User: The target is a carrier domain-containing protein from Streptomyces: MAAQPFEKLDKEELRRTLADVIDVDATEIEEATDFVEELQVDSLLLLELVVVLEKKYQVKFTEQEMRTARTFSQARALLERKLAVSA

The starting binder is a nanobody: EVQVVESGGGLVQPGGSLRLSCAASGFTSSVRVLGMGWYRQAPGNQHERVAIIGDDGRTYYPDSVKGRFTISRDNAKNTGYLQMNSLKSEDTAVYYCATRALLEDGLFDTYWGQGTQVTVSS

Predicted complex (target, then binder):
Amino acid sequence: MAAQPFEKLDKEELRRTLADVIDVDATEIEEATDFVEELQVDSLLLLELVVVLEKKYQVKFTEQEMRTARTFSQARALLERKLAVSA
Amino acid sequence: EVQVVESGGGLVQPGGSLRLSCAASGFTSSVRVLGMGWYRQAPGNQHERVAIIGDDGRTYYPDSVKGRFTISRDNAKNTGYLQMNSLKSEDTAVYYCATRALLEDGLFDTYWGQGTQVTVSS
């Protein structure tokens, strides 16, 4: 299979990055795990997640996006949308 | 224009202490500073968060530095500090300050300093 112009976001690398910021074991982050309700992430750590992800992936998030992406699957989908720079 | 400048790095023996400073300036009145953080990077490693502090004074530390490092800020001077005690060789890294702001358009901006070297060596 020929290499695609856009490679898929590495799901496990993202999981490890989020786990490191939140300071939990990566196995605690499943697709539907809610960062706020299940992992006790507060607004300070949510802002930190934004900063780390913006730097690592060279993207920008809005305050609205930070507030609405509360699960791993939502965060991954948001990041995939930002990385889809095919425009 | 916004400037973020770190200072206070240097060479120190294991068990020693250093105090880093982070001076942020040049923000317009339309920008809200939300907080600041300290990060470090050793050669061959990715950035590691070592301390963050919010605009209400809440702080967070990872286990690797908890109890040894203390972040603080002087809101009147837009200056943050990182007190590093009981330093270990694995603390050797370039330390970066980041100041976080919310812009009028609802976007975040993060202003990074250029880094200050901390070397812990016997």

Where do they meet?

Expert: The site is mostly helical, with target L44, L47, V50, V51 and M66 among charged residues such as D42, E48 and K60. The binder uses its framework and all three variable loops, CDR1 to CDR3. Every structure and outcome here is computed, not measured. Numbering runs sequentially along each chain.

User: Each trial alters the baseline, the best binder so far. What happens with L34Y and I52V?

Expert: Binder L34, in CDR1, rests against target L47, and I52, in CDR2, against target L44 and E48. The pair is predicted to be severely damaging, and no reliable binding arrangement emerges. Tyrosine may crowd the interface or valine may leave a gap, but their effects cannot be separated.

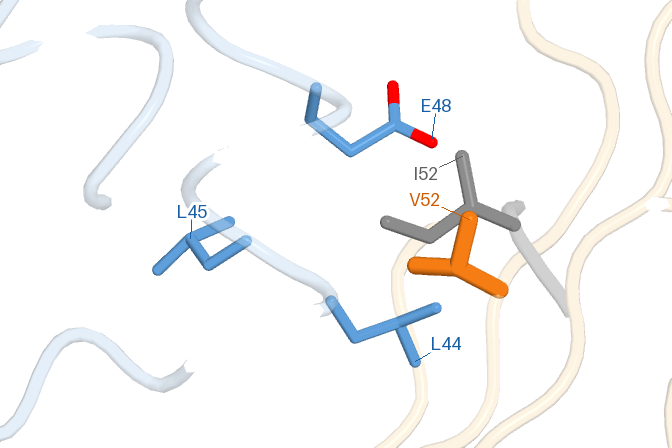
I52V is shown with target L44, L45 and E48, with the old side chain gray, the new one orange and target residues blue. The close-ups each come from a single predicted structure, whose polar contacts are dashed; some don't hold up in repeat predictions, and the text doesn't count them.

User: What about F108S with T110K in CDR3?

Expert: Binder F108 lies against target L47, V50, T62, E63 and M66, while T110 grazes target V51. The variant scores far below the baseline and cannot be placed with confidence. Losing the ring over that largely nonpolar patch is a plausible cause, though the lysine may contribute.

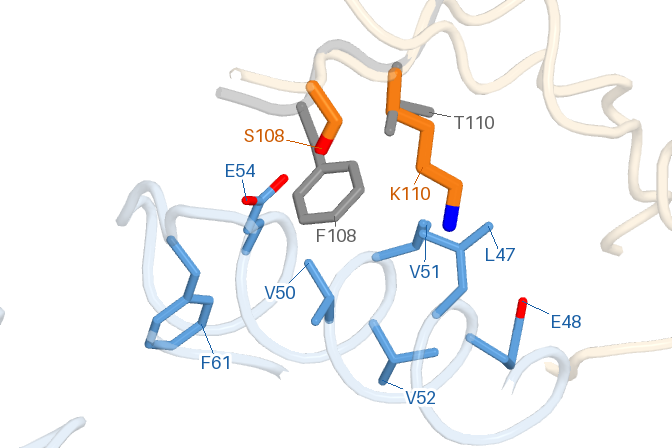
F108S and T110K are overlaid on the earlier pose, near target L47, V50, V51 and E54.

User: And D109P?

Expert: Binder D109, in CDR3, forms a salt bridge with target K60. Proline makes a much poorer predicted binder, with no dependable pose. Beyond removing a charge, it restricts the backbone, which may distort the loop beside binder F108.

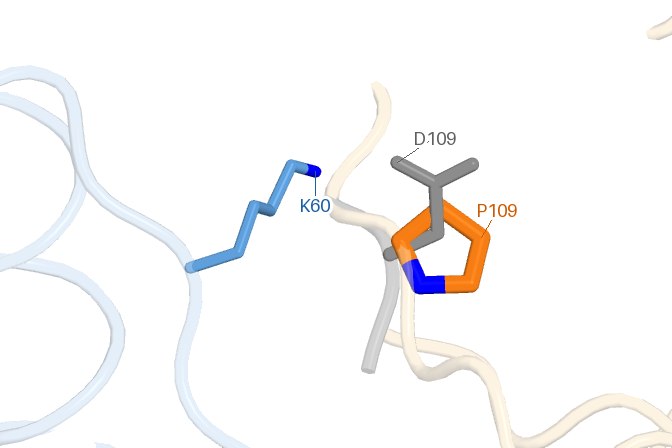
D109P is overlaid on the earlier pose beside target K60.

User: How do F108Y and T110Y fare together?

Expert: Binder F108 covers the patch around target V50 and M66, and T110 only brushes target V51. This trial scores far below the baseline, leaving the complex uncertain. The patch may not accept a buried hydroxyl, or a ring at binder position 110 may be too bulky.

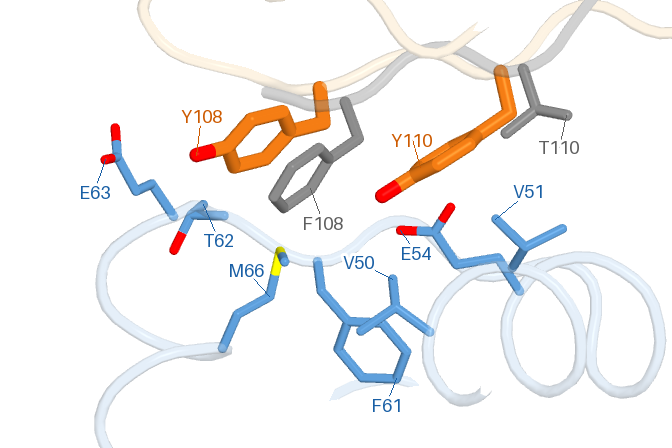
F108Y and T110Y appear with target V50, V51, E63 and M66.

User: What does G54W do?

Expert: Binder G54, in CDR2, makes glancing contact with target L44. Tryptophan is predicted to be highly damaging, and no convincing pose results. There may be little room for a side chain, or the loop may need glycine's backbone freedom.

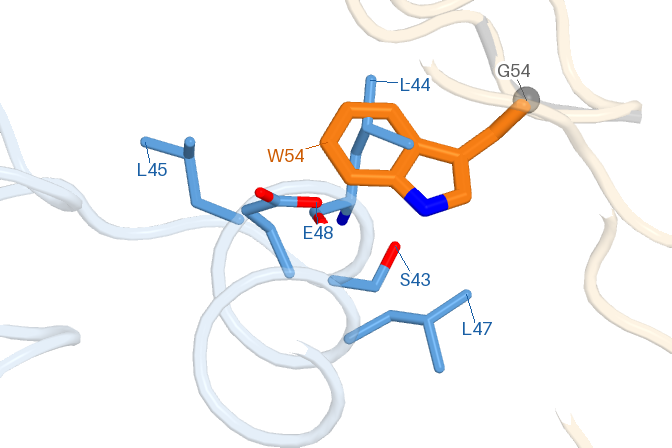
G54W is superimposed on the earlier pose near target S43, L44 and L45.

User: What if I52V is combined with Y60N?

Expert: In CDR2, binder I52 contacts target L44 and E48, and Y60 hydrogen-bonds to target D23. The combination is a poorer predicted binder whose placement is unresolved. Both side chains shrink, so CDR2 may cover the target less well, but neither change is isolated.

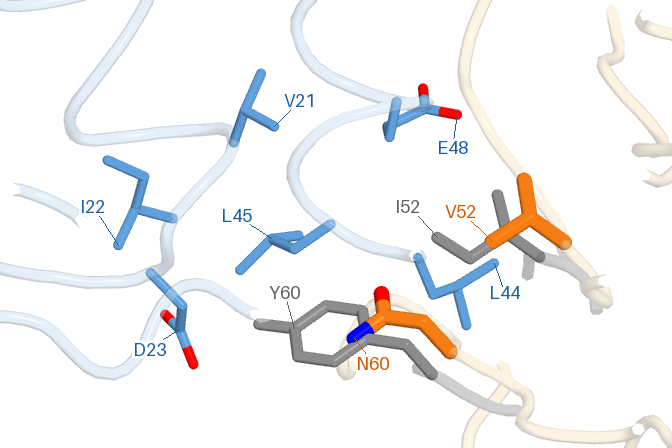
I52V and Y60N are drawn with target D23, L44, L45 and E48.

User: What about A101S?

Expert: Binder A101, in CDR3, has no persistent contact with the target. Serine is predicted to be advantageous and joins the baseline. It makes no lasting contact either, but binder F108 gains packing and a backbone-to-backbone hydrogen bond with target F61, while binder L107 loses its packing on target T62. The effect is probably indirect, through the shape of the loop.

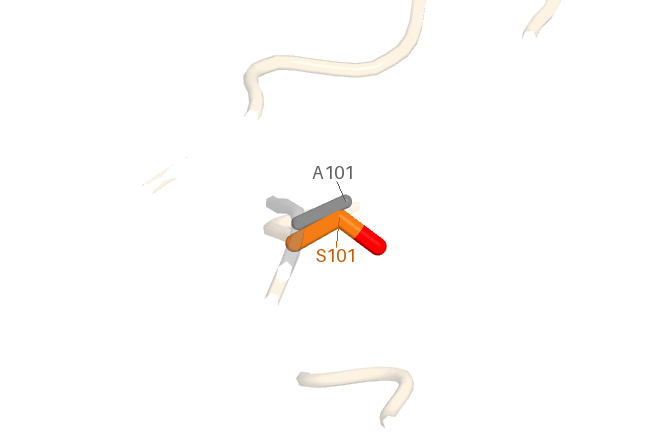
A101S is shown with no target residue near enough to draw.

User: How does R58I compare?

Expert: Binder R58, in CDR2, forms a salt bridge with target D42. The variant scores far below the baseline. Isoleucine only skims target D42 and L44, and binder F108 loses its backbone bond to target F61, although binder L107 returns to target T62. The missing charge pair is a likely cause.

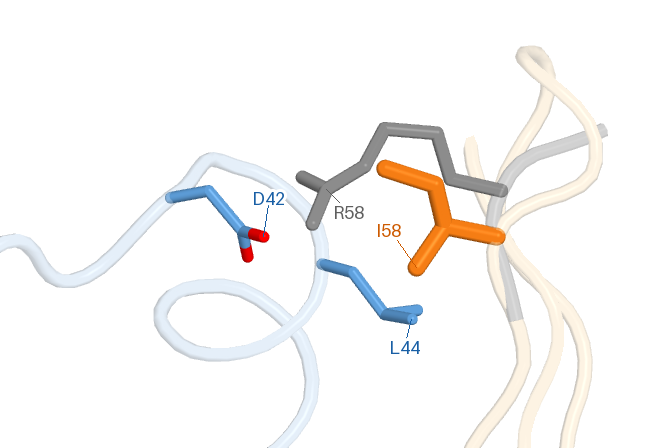
R58I appears beside target D42 and L44.

User: And R58Q with R100L?

Expert: Binder R58 pairs with target D42, while R100, in CDR3, lies across target L47 and V51 and pairs with E48. Together the changes are predicted to be damaging. Both salt bridges disappear, with glutamine resting on target L44 and leucine on target L47, V50 and V51. Gains elsewhere, including binder Y39 against target V51, apparently do not compensate.

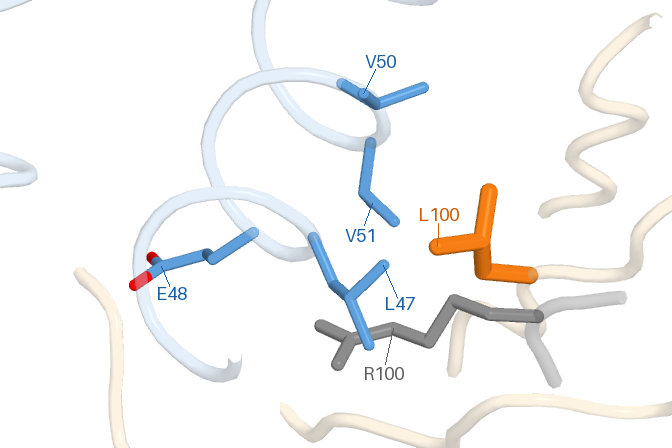
R100L is shown among target L47, E48, V50 and V51.

User: What happens with E104D?

Expert: Binder E104, in CDR3, makes no sustained target contact. Shortening it gives a poorer predicted binder. Aspartate keeps the charge and likewise finds no steady partner, so the contacts do not explain the result.

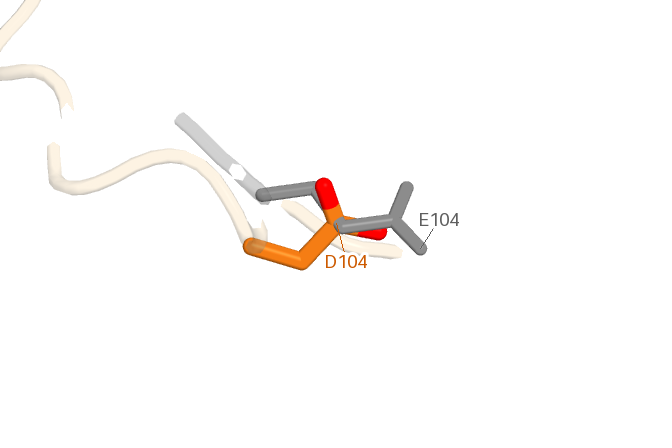
E104D is shown with no target residue in drawing range.

User: What about R100F?

Expert: Binder R100 touches target L47 and V51 and forms a salt bridge with E48. Phenylalanine scores above the baseline and is carried forward with A101S. The ring keeps both nonpolar contacts and probably suits them better than a flexible, charged chain. Target E48 still has binder Y39 as a partner.

Elsewhere, binder R49 gains a hydrogen bond to the target V21 backbone, binder Y60 gains one to target D42, and binder R58 settles against target L44. Binder F108 loses its packing on target F61.

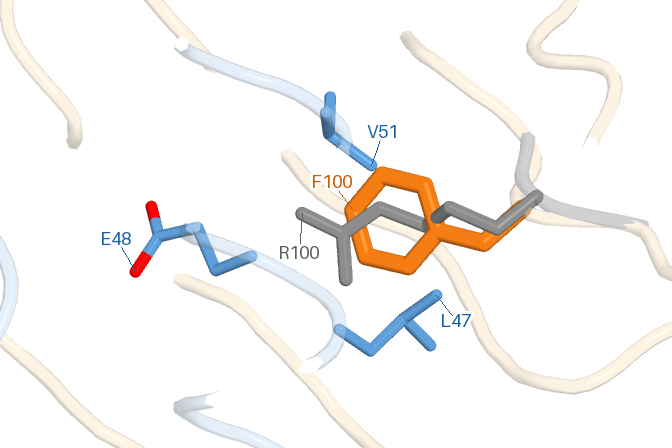
R100F appears with target L47, E48 and V51.

User: How do G106R and F108D fare?

Expert: In CDR3, binder G106 and F108 form backbone hydrogen bonds with target E63 and F61 respectively, and the ring covers the patch around target V50. The pair is predicted to be strongly damaging, with no trustworthy pose. Burying aspartate on nonpolar surface would be costly, and arginine may disturb the backbone pairing.

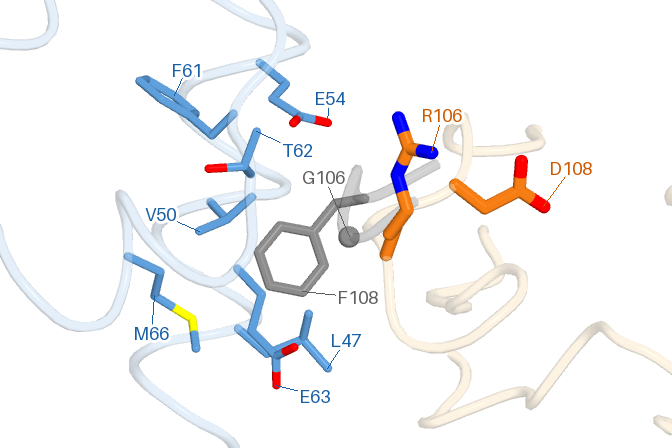
G106R and F108D are laid onto the earlier pose near target V50, F61, E63 and M66.

User: And G54A?

Expert: Binder G54 just reaches target L44. Alanine scores far below the baseline and leaves the binding arrangement uncertain. Since a methyl group and a tryptophan are both so costly, the position probably needs glycine's tiny size or unusual backbone angles.

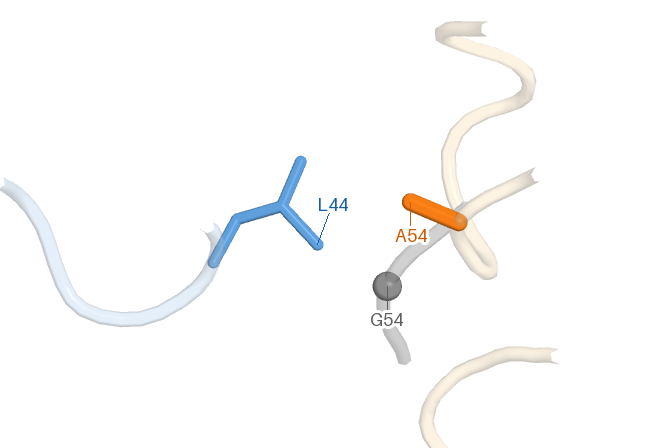
G54A is drawn beside target L44.

User: What does R58Q do alone?

Expert: Binder R58 now lies against target D42 and L44 and keeps its salt bridge to D42. Glutamine makes a much poorer predicted binder. It hydrogen-bonds to target D42 and still touches L44, while binder F108 and T110 gain packing on target F61 and V51 respectively. A neutral hydrogen bond seems an inadequate substitute for the charge pair.

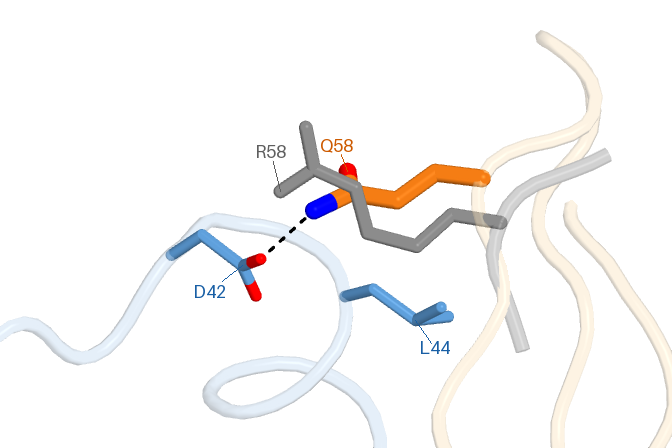
R58Q is shown with target D42 and L44.

User: What about Y60L?

Expert: Binder Y60 hydrogen-bonds to target D42 and rests on D42, L44 and L45. The change is predicted to be damaging. Leucine keeps the two target leucines but loses D42, and binder Y39 loses its hydrogen bond to target E48, although binder F108 and T110 gain packing. Tyrosine probably suits this mixed surface by supplying both a ring and a hydroxyl.

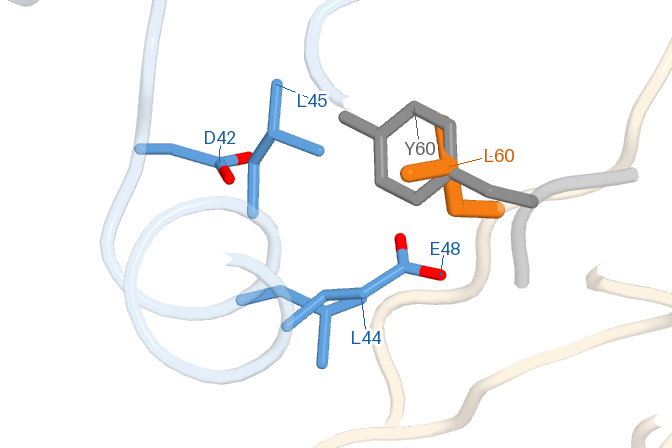
Y60L appears among target D42, L44, L45 and E48.

User: How does F108D with T110W compare?

Expert: Binder F108 spans the patch from target L47 to M66, and T110 lightly touches target V51, E54 and K60. The variant scores far below the baseline and has no credible placement. This again suggests a need for phenylalanine, though the accompanying tryptophan could also clash.

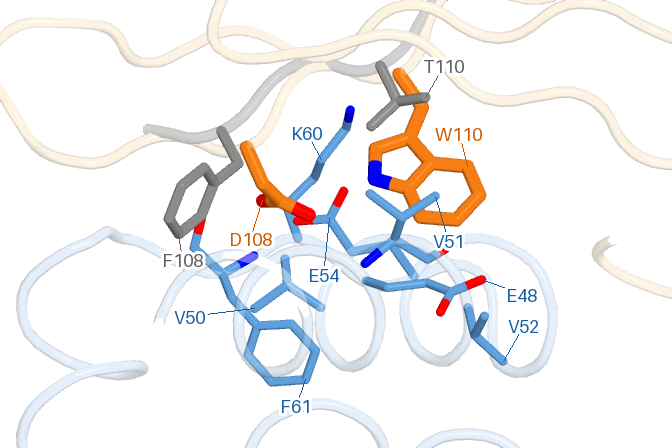
F108D and T110W are overlaid on the earlier pose near target V50, V51, E54 and K60.

User: And G54W with R58K?

Expert: Binder G54 grazes target L44, and R58 contacts that leucine while pairing with target D42. This is a far poorer predicted binder, without a settled pose. G54W was very costly alone and may be enough to explain it, so whether lysine can replace arginine stays open.

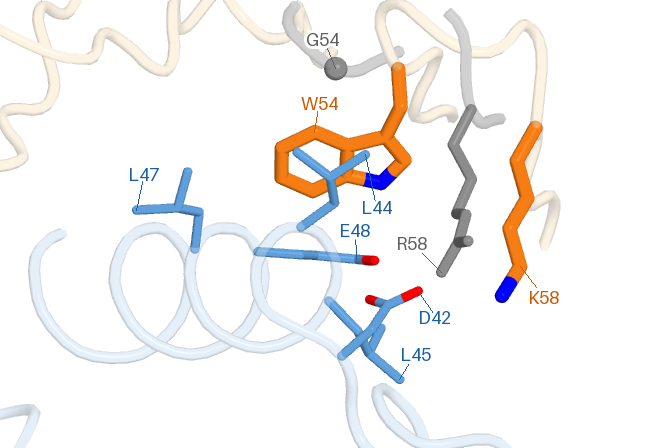
G54W and R58K are drawn with target D42, L44 and L45.

User: What happens with E104D and D109K?

Expert: Binder E104 has no regular partner on the target, and D109 forms a salt bridge with target K60. The pair is predicted to be advantageous, and both changes enter the baseline. Binder D104 still has no steady contact, and K109 puts a positive charge near target K60, which would normally be repulsive. Binder F108 regains packing on target F61, while binder R58 loses it on target L44.

These contacts do not readily explain the gain. E104D alone scored below an earlier baseline, but D109K is never tried alone, so the credit belongs to the pair.

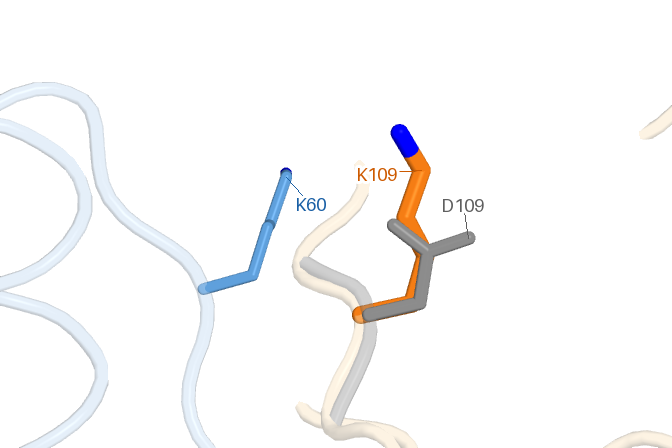
D109K is shown beside target K60.

User: What about F100R?

Expert: Binder F100 sits on target L47 and V51. Restoring arginine is predicted to be severely damaging, and the complex can no longer be modelled confidently. That supports a preference for the nonpolar ring. Earlier designs hold a pose with arginine, so its cost probably depends on the surrounding loop.

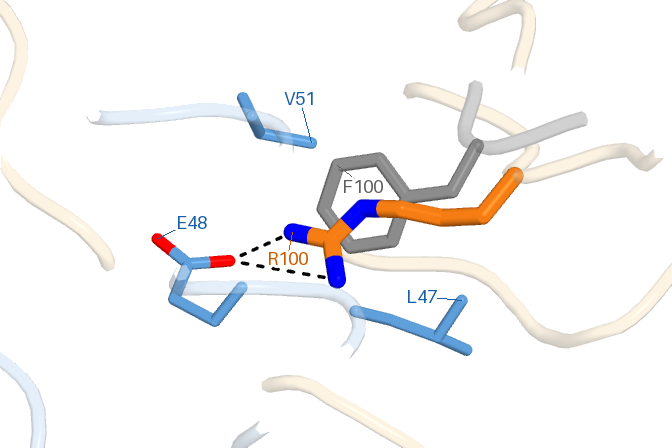
F100R appears with target L47, E48 and V51.

User: Which design is best overall?

Expert: The one carrying R100F, A101S, E104D and D109K. It is a far better predicted binder than the start, with a confidently modelled interface.

Its sequence is: EVQVVESGGGLVQPGGSLRLSCAASGFTSSVRVLGMGWYRQAPGNQHERVAIIGDDGRTYYPDSVKGRFTISRDNAKNTGYLQMNSLKSEDTAVYYCATFSLLDDGLFKTYWGQGTQVTVSS

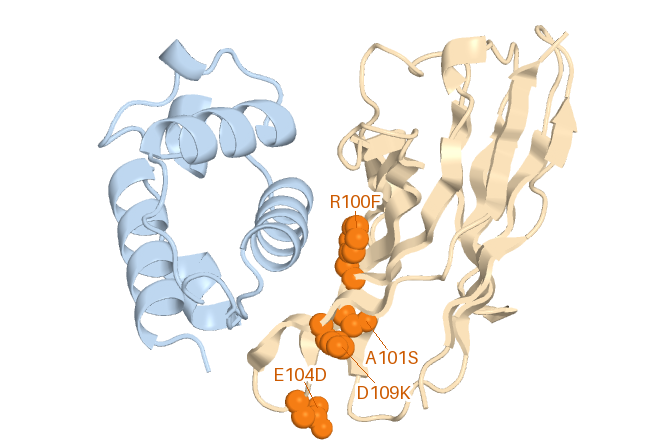
The whole complex shows the target in pale blue and the binder in pale orange, with side chains that differ from the start as orange spheres.

User: What does this target want from a binder?

Expert: The predictions favor nonpolar cover for the helical surface: binder F100 on target L47 and V51, and binder F108 on the patch including target V50, F61 and M66, supported by binder L34 and I52. The backbones of binder G106 and F108 pair with target E63 and F61.

Around that center, they favor polar partners for the target's acids, with binder R58 and Y60 at target D42. Binder Y39 and R49 meet target E48, though neither is varied. In CDR3 they also favor S101 and the D104 and K109 pair, perhaps through loop shape, and a salt bridge to target K60 appears dispensable.

In the binder, they argue against replacing glycine at 54, a neutral residue at 58, leucine at 60, a return to arginine at 100 and proline at 109. They also favor keeping F108, although its polar and charged replacements are only seen alongside other changes.